The target is the ribosomal subunit interface protein from Vibrio, possibly just one domain of it.

Target sequence: MNINFNTQSIVLSESMRSHCVTKADHLFALHPQATEIFVSIIHHRSYGQYDVELKVHAEHQWCFVKHSGDEFYHVAAEAFSAMTQKLRKQKTKAKKELRDHSLEVEHDE

Starting binder: NEEDEEEEEEIEKELKELRKKIEKAKTEEELDKYEDEVDELFKKVDEIFAKIGMRNPNISPEALARIKKLYDMAVAAMLLIDRLEDELQ

Folding the sequences together gives this model.
């Protein structure tokens, strides 16, 4: 379980870093197949915007989300929520496809 | 603050009650419904956590511990749902 930070035009405070680490730990707990997360944070000072980009490697795939807004903590919460939902949807879809595939595969013998 | 702590206590109560319902679930439809309910509680904890972070550039250890407890309860509920769904296969 590896958490990697990449920042542009911002130095993360202890509070900002702790927030992201806490959210990443919960994501890994929910999705133990996830092996690595990249947390990219950009602060656009000229128009007061934060971009939080998450890239997660899980089950041999990369998942990507990016959220933007004017307040860091809400942007980060939205990005992590979106990634969690994306990974959950992939899990639910995989379970449904596995069930349907089992019904169809019986014809190949 | 006292208002946040009241919200945290209510969420904790809801998580405990929801855990009991999850333990009794017999169908995937019930588990899917409870998964949505746990997700809504995750979002409520996210809102409280964001408010605390915005107010305090250094989050107090006590506030962080209370928030982590709520997240841990929600994660445990989701993991139980996942295990029960696998057992119904």

All structures and outcomes here are computed predictions, and none has been checked at the bench.

## Variant 1: E28D, D32E

In helix 2 of the binder, E28 forms a salt bridge with target R99, while D32 has no lasting contact. With E28D and D32E, the predicted hold on the target is tighter, making this the best design so far.

Neither new residue keeps a contact, though binder D46 now rests against target A77. The contacts do not clearly explain the gain, but the R99 bridge appears dispensable.

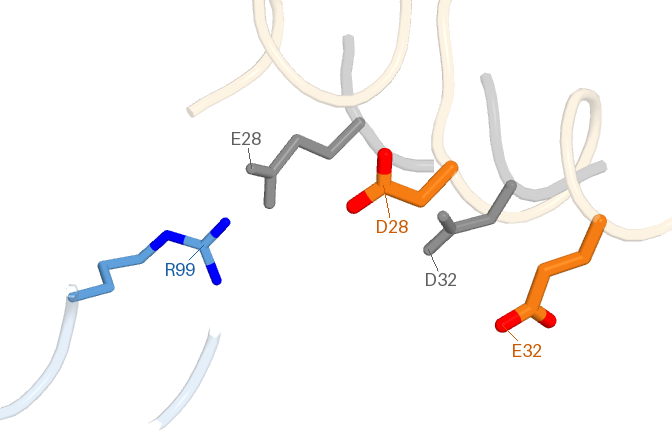
E28D and D32E with target R99, showing old side chains in gray, new ones in orange and the target in blue. In every panel, a dashed line is a polar contact in that particular model; some don't hold up in repeat predictions, and the text doesn't count them.

## Variant 2: F49Y, M54F, E85Q

In helix 2, binder F49 lies against target H19 and T22, and binder M54 against target E71 and Y73. Binder E85 in helix 3 grazes target K95. As far as predicted binding goes, these mutations are about neutral, and they are not kept.

Binder Y49 hydrogen bonds to the target backbone at S15 and H19, but F54 only brushes target Y73 and Q85 loses contact. Gains and losses may cancel.

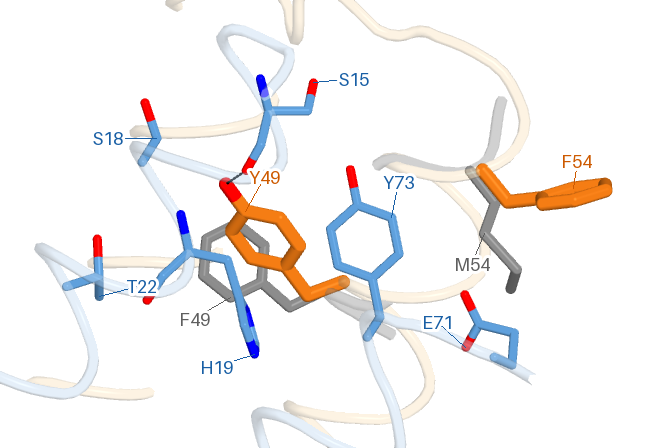
F49Y and M54F with target S15, H19, T22, E71 and Y73.

## Variant 3: N58T, Q89Y

Both binder positions lie in loops, N58 lightly touching target E14 and S15, and Q89 skimming target K95 and R99. N58T with Q89Y is predicted to give a poorer binder than the best design so far.

Binder D28 gains a bridge to target R99, but Y89 has no steady partner, and binder N56, P57 and I59 lose their backbone hydrogen bonds to target S15. The branched threonine, still hardly in contact, may distort that loop, although its effect is not isolated.

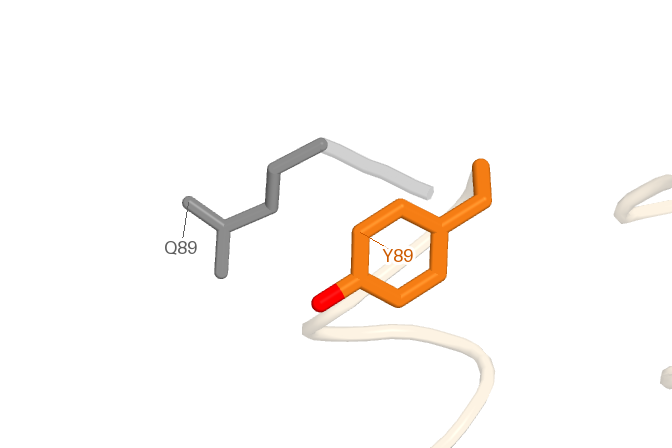
Q89Y, with the old binder laid onto the new pose and no target residue close enough to draw.

## Variant 4: N58S

Binder N58, at the edge of target E14 and S15, now changes alone. For the N58S variant, predicted affinity stays about level with the best design so far, so asparagine remains.

The serine sits against target E14 and hydrogen bonds to it. Such a bond may do little more than replace one to water.

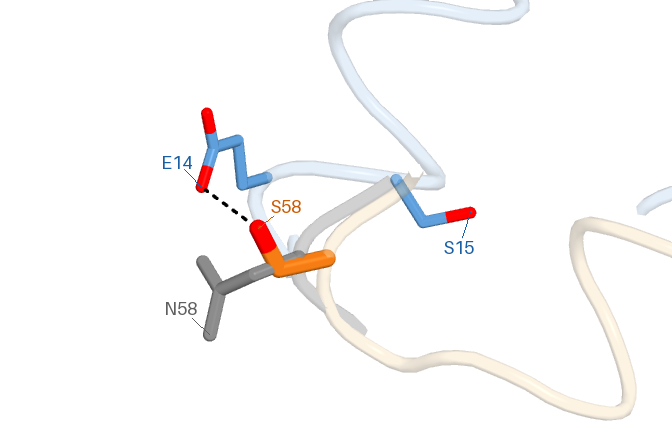
N58S with target E14 and S15.

## Variant 5: A50L, M54W, I59S

Binder A50 and M54 both lean on target Y73, M54 also meets target E71, and the backbone of binder loop residue I59 bonds to target S15. After these mutations, the modelled interface is plausibly far less stable.

No reliable bound arrangement emerges, so there are no new contacts to read. Leucine and tryptophan may crowd target Y73, or serine may leave the loop poorly supported.

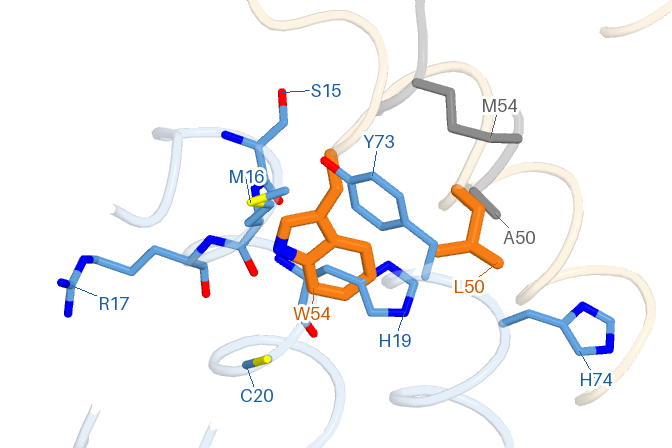
M54W and A50L laid onto the earlier design's pose, with target residues including S15, H19, Y73 and H74.

## Variant 6: F49Y

The only change is F49Y, which adds a hydroxyl to the binder ring lying against target H19 and T22. The predicted effect is a tighter hold, and the mutation is carried forward.

The tyrosine contacts target H19 and Y73 and hydrogen bonds to the target backbone at S15 and H19, while binder E47 picks up target H74. The hydroxyl probably adds a polar anchor without sacrificing aromatic packing. This also suggests that M54F, E85Q or both offset the benefit in variant 2.

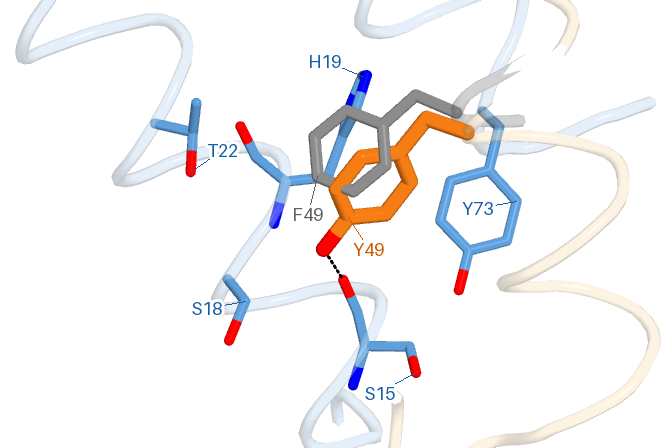
F49Y with target S15, S18, H19, T22 and Y73.

## Variant 7: Y49F, V75T, A77L

Y49F removes the hydroxyl that bonds to the target backbone. In helix 3, binder V75 touches target H26 and L30, while the binder's own A77 has no regular contact. For target binding, the combination is predicted to be roughly neutral, and it is not adopted.

Binder F49 returns to target H19 and T22. Binder T75 keeps valine's contacts and adds a hydrogen bond to target H26, and binder L64 reaches target S18. These gains may compensate for the missing hydroxyl.

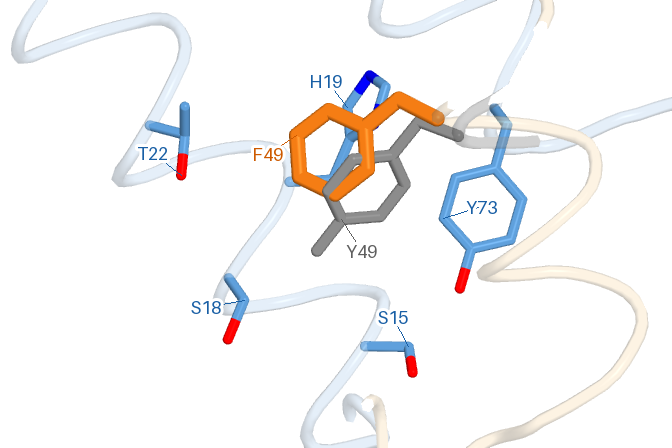
Y49F with target S15, S18, H19, T22 and Y73.

## Variant 8: N56D, Y71L, V75T

The backbone of binder N56 bonds to target S15. In helix 3, binder Y71 spans target T22, K23 and H26, and binder V75 meets target H26 and L30. Together, the mutations give what is predicted to be a far poorer binder than the best design so far.

L71 retains only target H26, and T75 only target L30. Binder residues 49 and 56 lose their bonds to target S15, though new hydrogen bonds form elsewhere. Leucine may be too small to replace the broad ring, but no single mutation can be blamed.

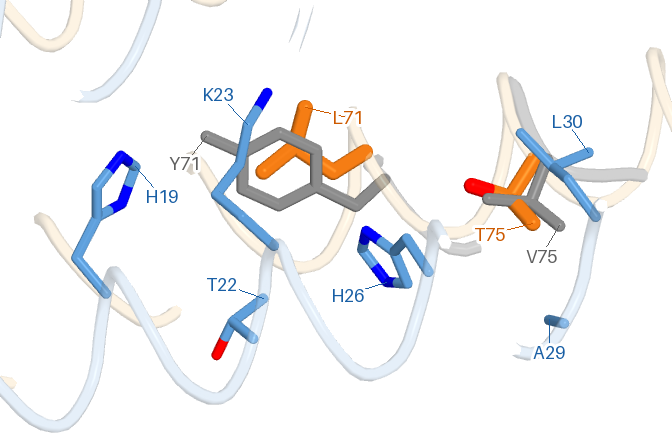
Y71L and V75T with target residues including T22, K23, H26 and L30.

## Variant 9: V38L, G53A

In helix 2, binder V38 makes no persistent target contact, while the backbone of binder G53 hydrogen bonds to target Y73. For the V38L, G53A variant, computed affinity falls sharply.

A53 presses on target Y73 in place of that bond. Binder M54 loses the same ring, and the binder loop loses bonds to target E14 and S15. Even a methyl group may obstruct this close approach, although V38L could also disturb the binder's own packing.

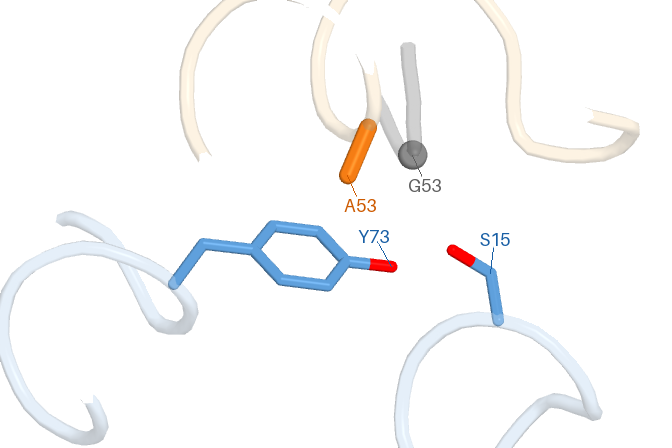
G53A with target S15 and Y73.

## Variant 10: D46S, Y49N, L79S

Binder D46 pairs with target K23 and touches target A77. Binder Y49 engages target S15, H19 and Y73, and binder L79 in helix 3 rests on target L30. The interface after these mutations is predicted to be much less stable.

The binder cannot be placed on the target with confidence. Removing a charge, an aromatic anchor and a hydrophobic contact together probably leaves too little to orient it.

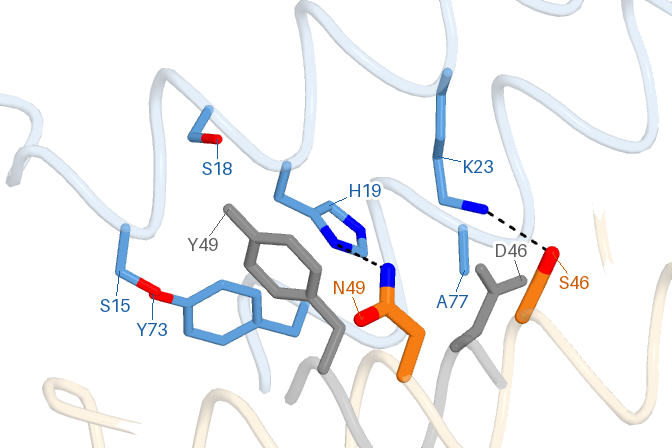
Y49N and D46S with target residues including S15, H19, K23, Y73 and A77.

## Variant 11: D46P, G53A

D46P replaces the binder's salt bridge partner for target K23, and G53A replaces the glycine bonded to target Y73. The expected effect is a far looser hold.

No trustworthy complex is obtained. Proline removes the charge and tends to disrupt helices, so it may bend helix 2. G53A also appears in the poor variant 9, so proline need not be the sole cause.

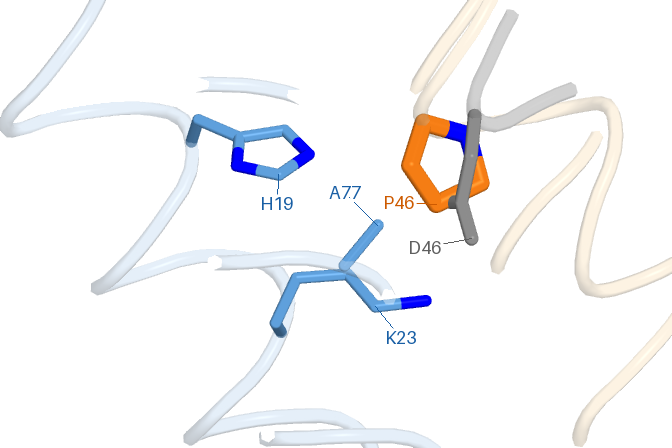
D46P laid onto the earlier design's pose, with target H19, K23 and A77.

## Variant 12: E9K, V45I, N56D

Binder E9 in helix 1 and V45 in helix 2 have no stable target contact, while binder N56 bonds through its backbone to target S15. As far as predicted binding goes, the set is beneficial, and all three mutations join the best design so far.

D56 keeps the backbone bond, K9 and I45 stay off the target, and binder E47 loses target H74. The contacts do not explain the gain, which might come from internal packing or overall charge. N56D is evidently tolerable here, shifting suspicion in variant 8 toward Y71L.

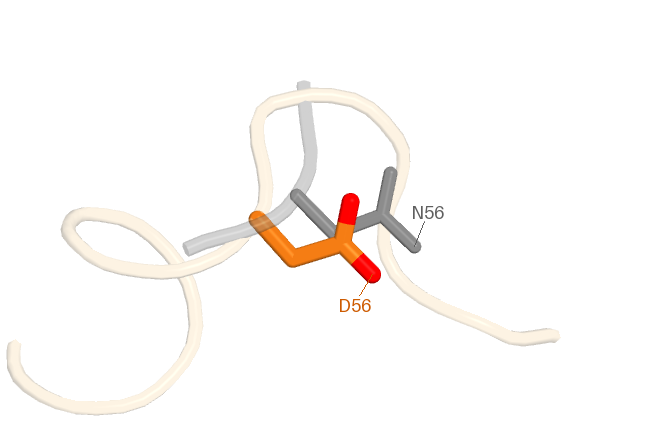
N56D, with no target residue near enough to be drawn.

## Variant 13: L79G

Binder L79 makes a hydrophobic contact with target L30. With L79G, the prediction is a much poorer binder than the best design so far.

Glycine loses that contact, and the effects spread: binder Y49 trades target S15 and Y73 for T22, and binder P57 loses its backbone bond to target E14. The leucine probably helps seat the whole binder, and glycine may also weaken helix 3.

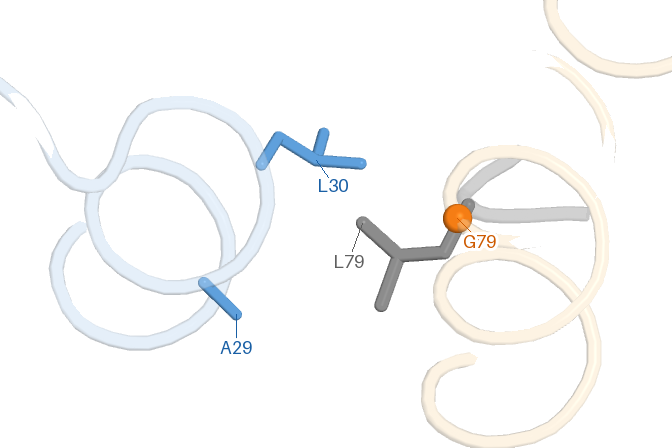
L79G with target A29 and L30.

## Variant 14: M54Y, Y71W, Q89F

Binder M54 lies against target E71 and Y73, binder Y71 covers target T22, K23 and H26, and binder Q89 just reaches target R99. For this variant, predicted affinity drops far below that of the best design so far.

Y54 loses its contacts, whereas W71 keeps its partners and adds target H19, and F89 remains marginal. The loss at 54 is a plausible cause, since rings there have not matched methionine's fit, but the bulkier tryptophan may contribute.

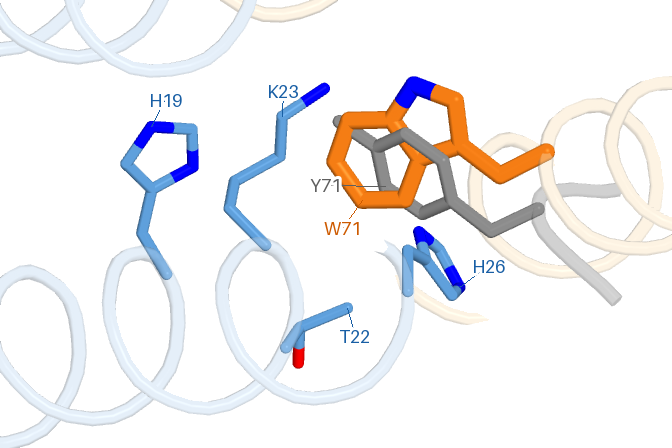
Y71W with target H19, T22, K23 and H26.

## Variant 15: Y49D, E85Q

Binder Y49 bonds to the target backbone and nestles against target H19 and Y73, while binder E85 now has no steady contact. The modelled interface after Y49D and E85Q is plausibly far less stable.

D49 hydrogen bonds to target H19 and pairs with target K23, and Q85 grazes target K95. The binder shifts, gaining bridges to target K96 and R99 but losing loop bonds to target E14 and S15. Extra charge pairs seem a poor substitute for the tyrosine's reach and packing, though Y49D is not tested alone.

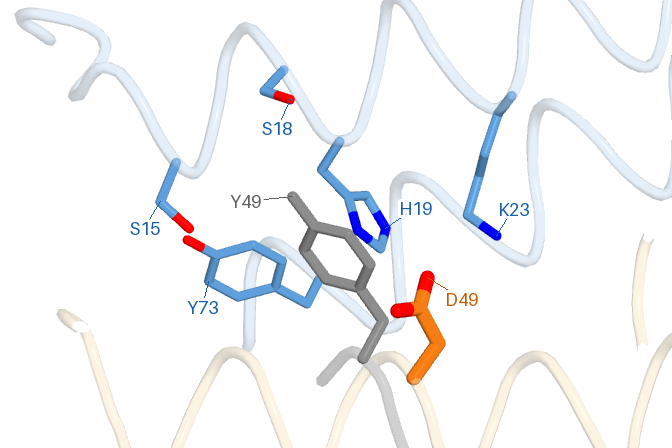
Y49D with target S15, S18, H19, K23 and Y73.

## Variant 16: E47D

E47D shortens a binder side chain in helix 2 that currently has no lasting target contact. The predicted hold is neither clearly tighter nor looser, so glutamate stays.

D47 gains a hydrogen bond to target H74. As with N58S, the new bond may only just repay the cost of displacing water.

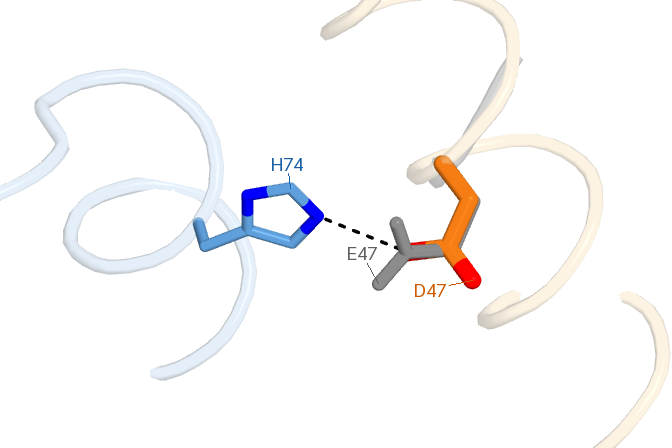
E47D with target H74.

## Variant 17: D46T, E47D, D86Q

Binder D46 bridges to target K23 and touches target A77, binder E47 is unengaged, and binder D86 in helix 3 bridges to target K95. For predicted binding, these mutations are strongly detrimental.

T46 keeps target A77 but offers target K23 only a hydrogen bond. Q86 scarcely reaches target K95, and binder D82 loses its bridge to target K91. Binder D47 and D72 gain hydrogen bonds to target H74 and H26, respectively. Since E47D alone is neutral, losing the charge at 46, 86 or both is the likely cause.

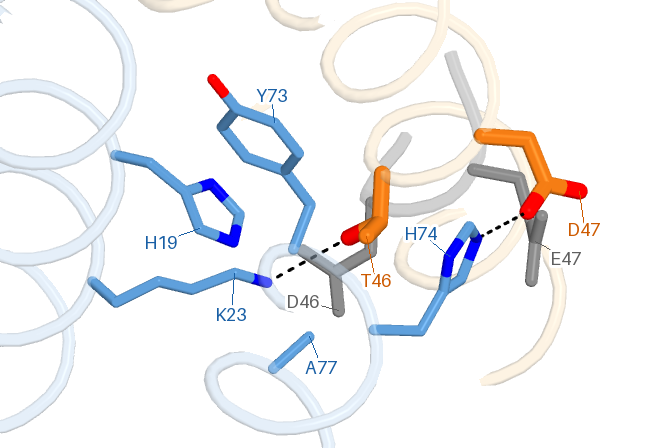
D46T and E47D with target H19, K23, Y73, H74 and A77.

## What this target wants from a binder

The overall best is variant 12, which carries E9K, E28D, D32E, V45I, F49Y and N56D. It is predicted to bind far better than the starting design, with a confidently modelled interface.

Final binder: NEEDEEEEKEIEKELKELRKKIEKAKTDEELEKYEDEVDELFKKIDEIYAKIGMRDPNISPEALARIKKLYDMAVAAMLLIDRLEDELQ

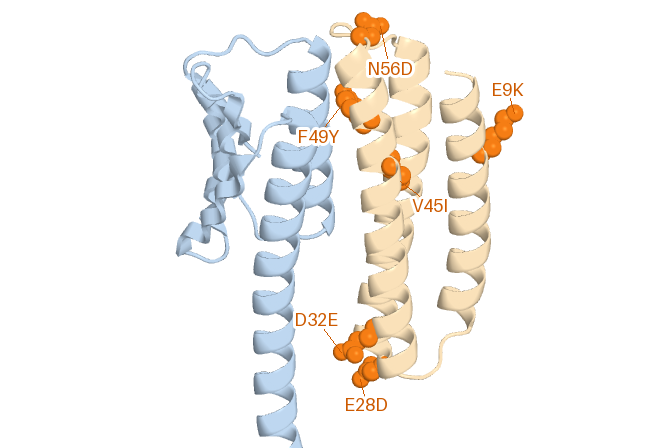
The whole final complex, with the target in pale blue, the binder in pale orange and side chains that differ from the start as orange spheres.

The predictions favor tyrosine at binder position 49, the only improvement traced to a single mutation. Its ring meets target H19 and Y73 while it hydrogen bonds to the target backbone. Around target Y73, they appear to favor the binder's small A50 and G53 and flexible M54. Next to these, the binder loop should present the backbone of residues 56, 57 and 59 to target E14 and S15.

Along helix 3, the favored binder lays a broad ring, Y71, across target T22, K23 and H26, and covers target L30 with hydrophobic V75, M78 and L79, of which L79 has the clearest support. Acidic binder residues complement the target's positive charges: D46 meets target K23, E35 and D39 meet target R88, D82 meets target K91, and D86 meets target K95.

The predictions argue against stripping the side chain from binder position 79. With less certainty, because the mutations come in groups, they also disfavor added bulk at 50, 53 or 54, short polar residues at 49, leucine at 71, and neutralizing 46 and 86. An extra hydrogen bond from 47 or 58 brings no clear predicted gain.